Side-chain replacements in a nanobody directed at a Gemmiger transcriptional regulator

A binder at this site had to cover exposed leucine and methionine side chains while accommodating the charges and backbone polar groups beside them. The site spanned helices and adjoining loops of a transcriptional regulator from Gemmiger, and the binder was a 112-residue nanobody.

Target sequence: MEAQIFNQRYHSYAEIQNVPDRMRWCRYHMGLMQKEVAALVGISEGVYMGLEKARNEYYEKDVVDKLAALFHIPVQDLLDEYNAFMYNDPAKKIREYRMSLGLGTERFARKIGTSDTCVRSWENNTKLISRKSWERCFKGKIK

Starting nanobody: EVQLVESGGGLVQAGGSLRLSCVASGITFSEYLTAWYRQPPGNERDWVATIVDENTADADSVKGRFTVSRDNAKNTLYLQMNSLEPEDTATYYCWDRVNKIWGQGTLVTVSS

All structures and outcomes were computed, and none was measured in a laboratory. Numbering runs sequentially along each chain and follows no antibody scheme.

In the starting model, target E36 formed hydrogen bonds with binder W47 and T50 and a salt bridge with binder R97, which also hydrogen-bonded to the backbone of target G31. Binder V52 rested against target L40 and L70. This design was the first incumbent, the best so far, on which replacements were made.

Trial 1. In models of the complex, the V98Y variant bound less favorably than the incumbent. Binder V98, in CDR3, had no stable target contact, and the variant could not be placed reliably, so the contacts did not explain the loss.

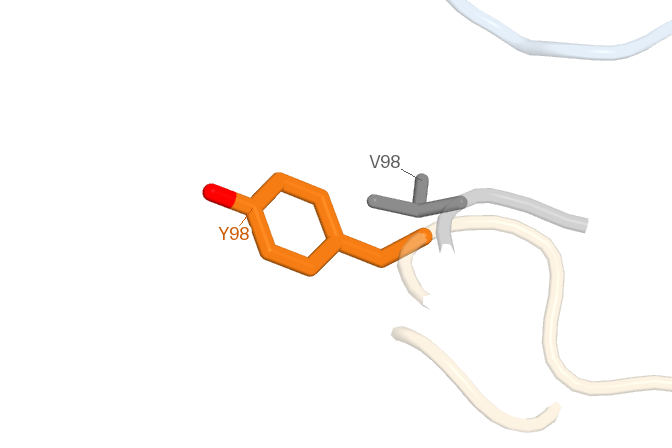
V98Y, with no target residue near enough to draw; close-ups show the old side chain in gray, the new in orange and target residues in blue. Dashes in these pictures mark polar contacts in a single prediction; some don't hold up in repeat predictions, and the text doesn't count them.

Trial 2. Taken together, Y32E and R97K were predicted to disfavor binding. Binder Y32, in CDR1, had no regular partner, whereas R97, in CDR3, linked target G31 and E36. No dependable pose emerged. Lysine kept the positive charge, but its different geometry or the added glutamate could have been responsible.

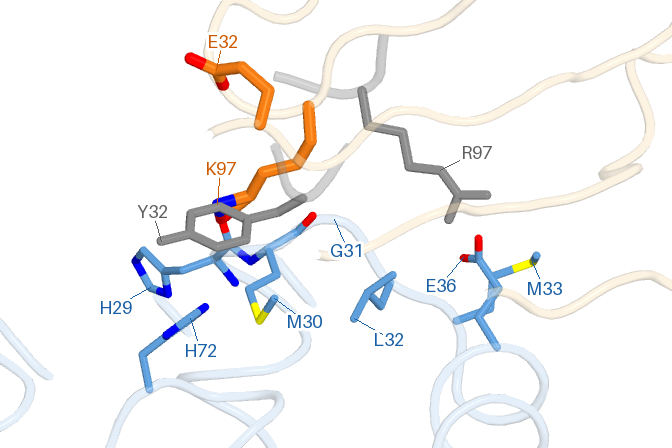
R97K and Y32E beside target H29 through M33, E36 and H72.

Trial 3. The A57Y and R97Y variant, modelled with the target, was seemingly a weaker binder. Its placement was uncertain. Tyrosine could not reproduce the salt bridge from binder position 97 to target E36, and a ring at CDR2 position 57 may have crowded target A39 and L40, where alanine had fitted.

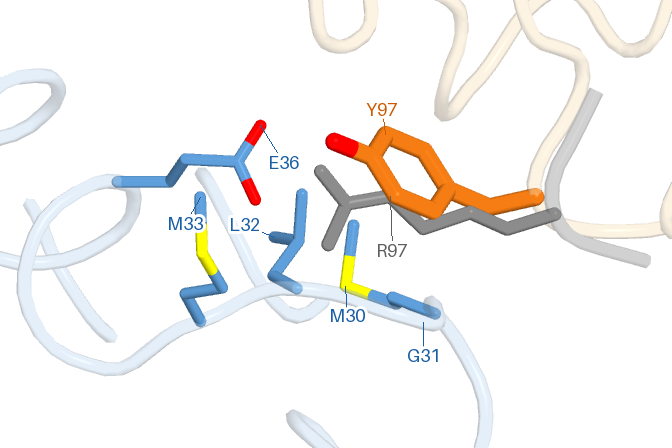
R97Y laid onto the earlier pose, with target M30 through M33 and E36.

Trial 4. Versus the incumbent, Y32F with V52Y was predicted to bind worse. The variant had no well-defined pose. Binder V52, in CDR2, had touched target L40 and L70, a nonpolar setting that may have suited a tyrosine hydroxyl poorly, although removing the hydroxyl at binder position 32 could also have mattered.

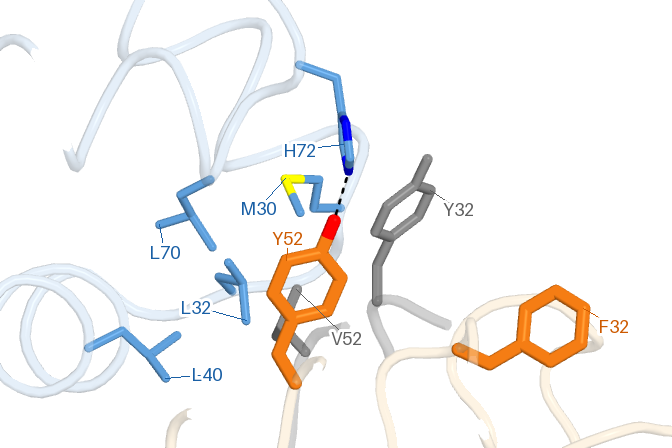
V52Y and Y32F with target M30, L32, L40, L70 and H72.

Trial 5. With V52W and R97K, predicted affinity rose sharply, and the variant became the incumbent. Binder W52 retained target L40 and L70 and added A69, plausibly because its broad indole covered more nonpolar surface. Binder K97 kept the bond to the target G31 backbone and the E36 salt bridge, while now lying against L32.

The pose also shifted. Binder N55 met target L40, and binder K100 hydrogen-bonded to the target H29 backbone, while binder D53 lost its bond to target H72 and binder A57 left target A39. The setback with R97K in trial 2 pointed toward tryptophan as the source of the gain, but neither replacement was isolated.

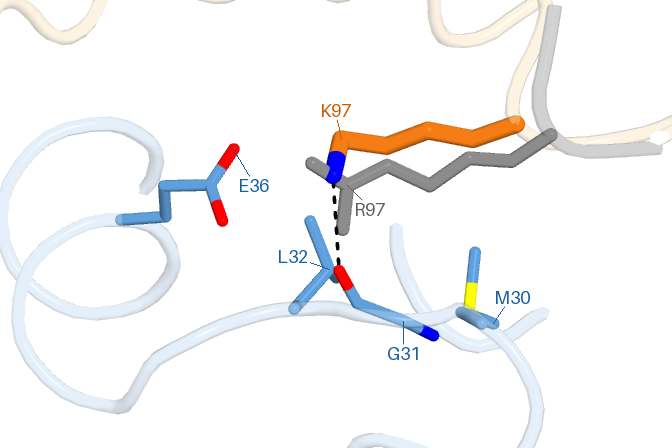
R97K, with the old binder laid onto the new pose, beside target M30, G31, L32 and E36.

Trial 6. V98Y was evaluated again, now on the new incumbent, and gave a far looser binder in the prediction. The valine still lacked a lasting target contact and the variant had no reliable pose, leaving the penalty unexplained.

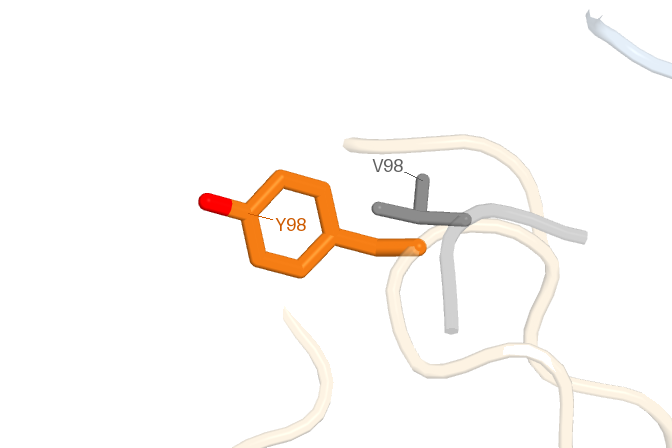
V98Y laid onto the earlier pose, with no target residue near enough to draw.

Trial 7. In the computed complex, the W52N and T56G variant bound far less favorably than the incumbent. Its position was unresolved. Small, polar asparagine probably could not replace the indole against target L40, A69 and L70. Binder T56 had only grazed target A39 and L40, but glycine there may have loosened CDR2.

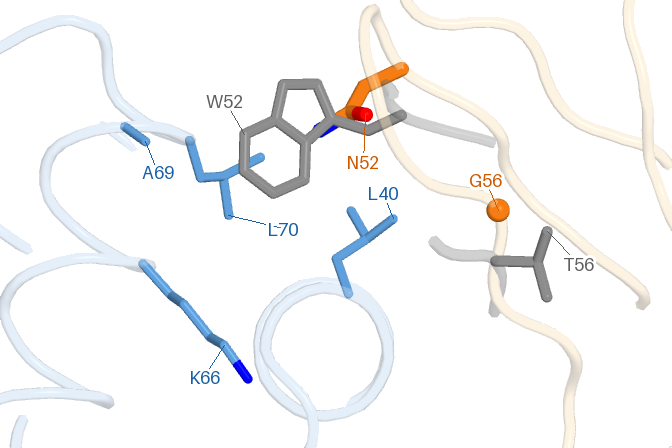
W52N and T56G with target L40, K66, A69 and L70.

Trial 8. Taken on its own, K97T was predicted to disfavor binding strongly. No credible pose was found. Short, neutral threonine could not form the salt bridge to target E36 and probably could not reach the G31 backbone, suggesting that this position needed length, positive charge or both.

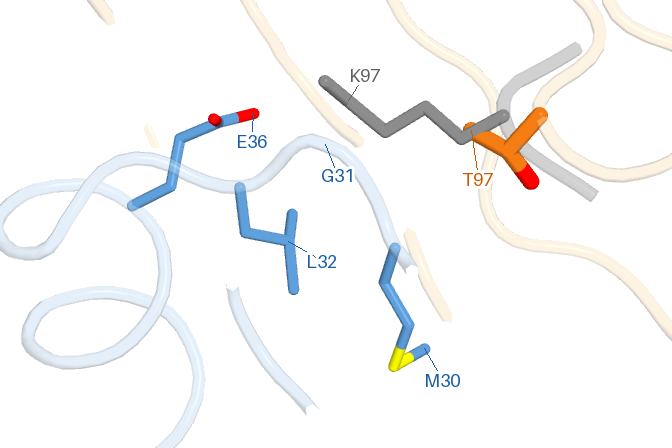
K97T laid onto the earlier pose, with target M30, G31, L32 and E36.

Trial 9. The W52F variant, modelled with the target, was seemingly a much weaker binder. It could not be positioned with confidence. This lone replacement indicated that an aromatic ring was not enough: spanning target L40, A69 and L70 apparently depended on the size or shape of tryptophan.

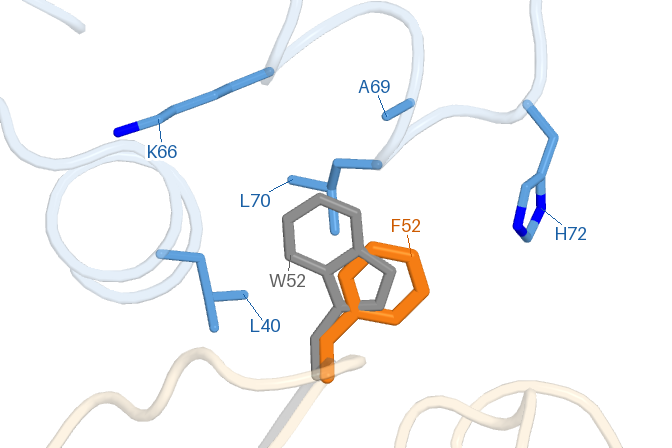
W52F with target L40, K66, A69, L70 and H72.

Trial 10. Versus the incumbent, T56S with K97Q was predicted to bind far worse. The pose was again uncertain. Glutamine offered much of lysine's reach and could donate hydrogen bonds, but had no charge to pair with target E36. That seemed the likelier cause, although the mild change at binder position 56 was not tested separately.

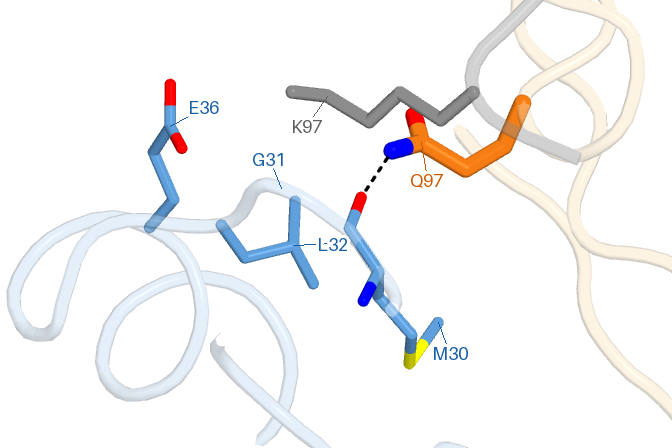
K97Q with target M30, G31, L32 and E36.

Trial 11. With K100E, predicted affinity fell steeply. Binder K100, in CDR3, had hydrogen-bonded to the backbone of target H29, and the variant lacked a trustworthy pose. Glutamate cannot donate a hydrogen bond to a carbonyl, so the lost bond, the reversed charge or both probably contributed.

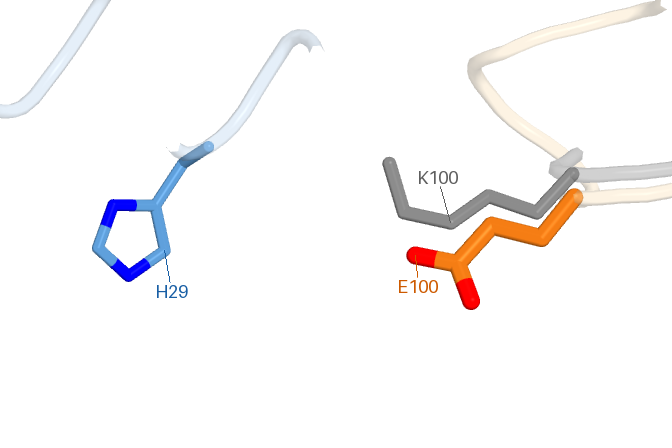
K100E laid onto the earlier pose, with target H29.

Trial 12. N55V and K100Q were evaluated together and gave a looser predicted binder than the incumbent. Binder V55, in CDR2, lay against target L40 as asparagine had, whereas Q100 lost the bond to target H29 and found no stable substitute. This implicated position 100 without excluding a cost from the valine.

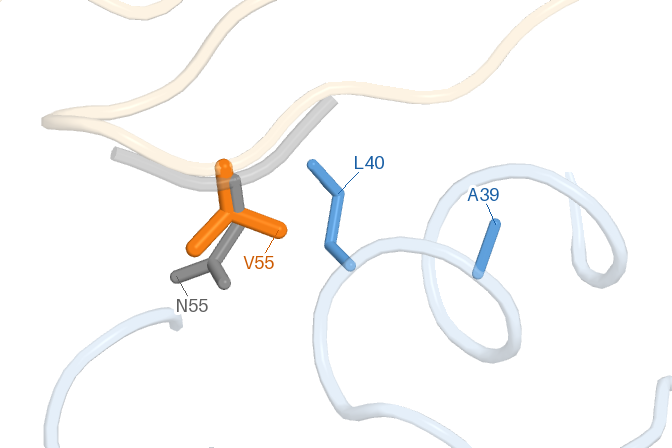
N55V with target A39 and L40.

Trial 13. In models of the complex, the D53R variant bound more favorably and became the incumbent. Binder D53, in CDR2, had no persistent contact, and arginine only brushed target A69. Elsewhere, binder L33, T50 and W52 gained contacts with target L70, L40 and K66, respectively, while binder A57 left L40. The benefit therefore seemed indirect, perhaps reflecting closer seating against the helices.

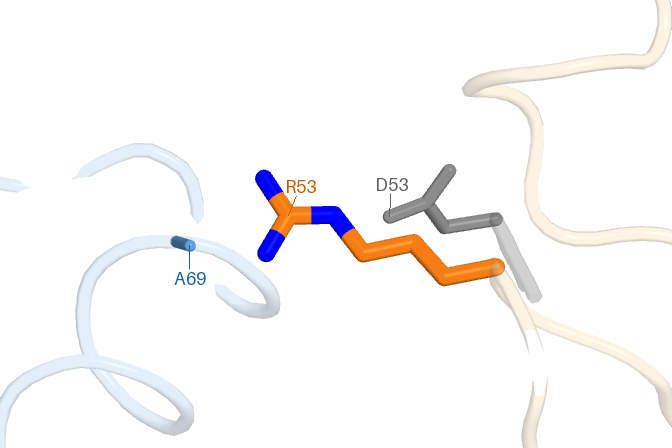
D53R with target A69.

Trial 14. Taken together, L33F and K100L were predicted to disfavor binding heavily. No clear pose resulted. Binder L33, in CDR1, had fitted against target L32 and L70, where phenylalanine may have been too bulky. The leucine side chain at binder position 100 could not bond to target H29, consistent with the earlier losses on replacing that lysine.

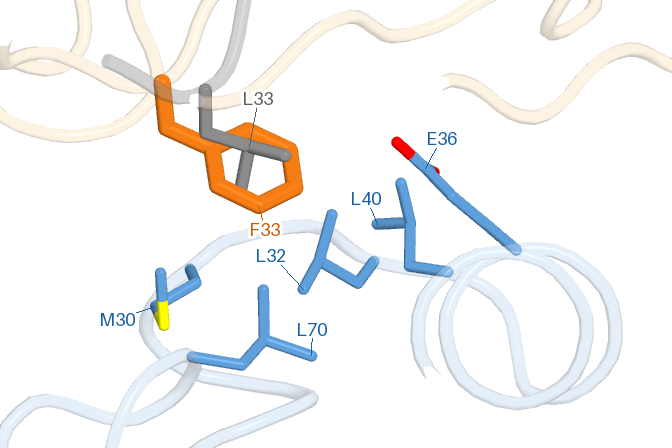
L33F with target M30, L32, E36, L40 and L70.

Trial 15. With F29L and V98Y, predicted affinity rose, and both were retained. Binder position 29, in CDR1, made no consistent contact before or after. Binder Y98, unlike valine, lay against target M30 and H72 and hydrogen-bonded to the L70 backbone, a pairing suited to a ring bearing a hydroxyl. Because V98Y alone had been unfavorable in trials 1 and 6, its fit presumably depended on D53R, F29L or both.

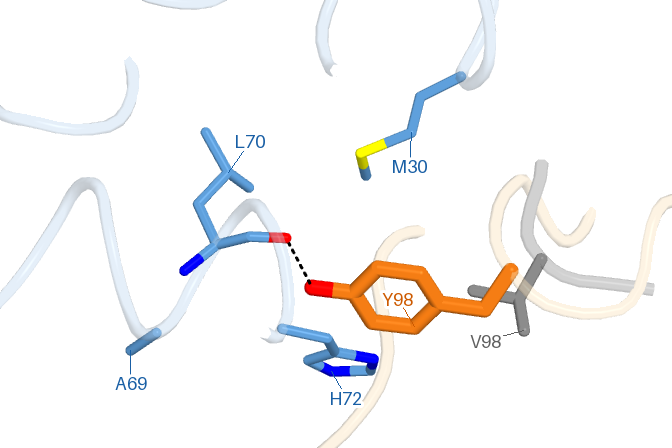
V98Y with target M30, A69, L70 and H72.

The best design overall carried F29L, V52W, D53R, R97K and V98Y. It was predicted to bind far better than the start, with moderate confidence in the modelled interface.

Final nanobody: EVQLVESGGGLVQAGGSLRLSCVASGITLSEYLTAWYRQPPGNERDWVATIWRENTADADSVKGRFTVSRDNAKNTLYLQMNSLEPEDTATYYCWDKYNKIWGQGTLVTVSS

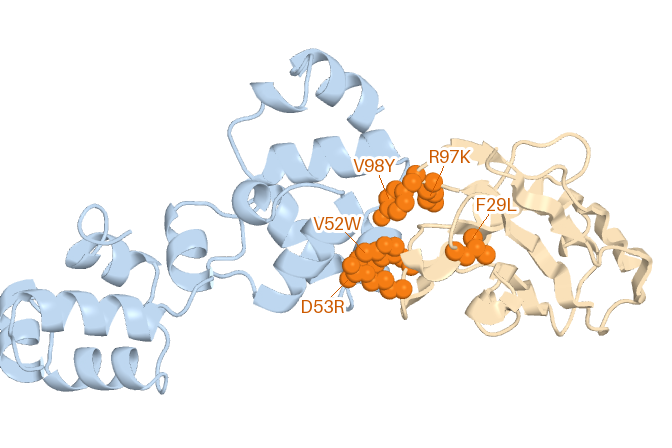
The whole final complex, with the target in pale blue, the binder in pale orange and side chains differing from the start as orange spheres.

The predictions favored broad nonpolar coverage beside a well-satisfied target E36. Tryptophan at binder position 52 covered target L40, K66, A69 and L70, supported by binder L33 and N55. A long, positive side chain at binder position 97 joined target E36 to the G31 backbone, while binder W47 and T50 also hydrogen-bonded to E36 and binder D60 paired with target K35. Lysine at binder position 100 supplied a donor for the target H29 backbone. Arginine was preferred to aspartate at binder position 53, and tyrosine at 98 was favored only alongside R53 and L29. The predictions argued against smaller substitutes for W52, neutral residues at 97, and acidic or neutral residues at 100, although some of that evidence came from paired replacements.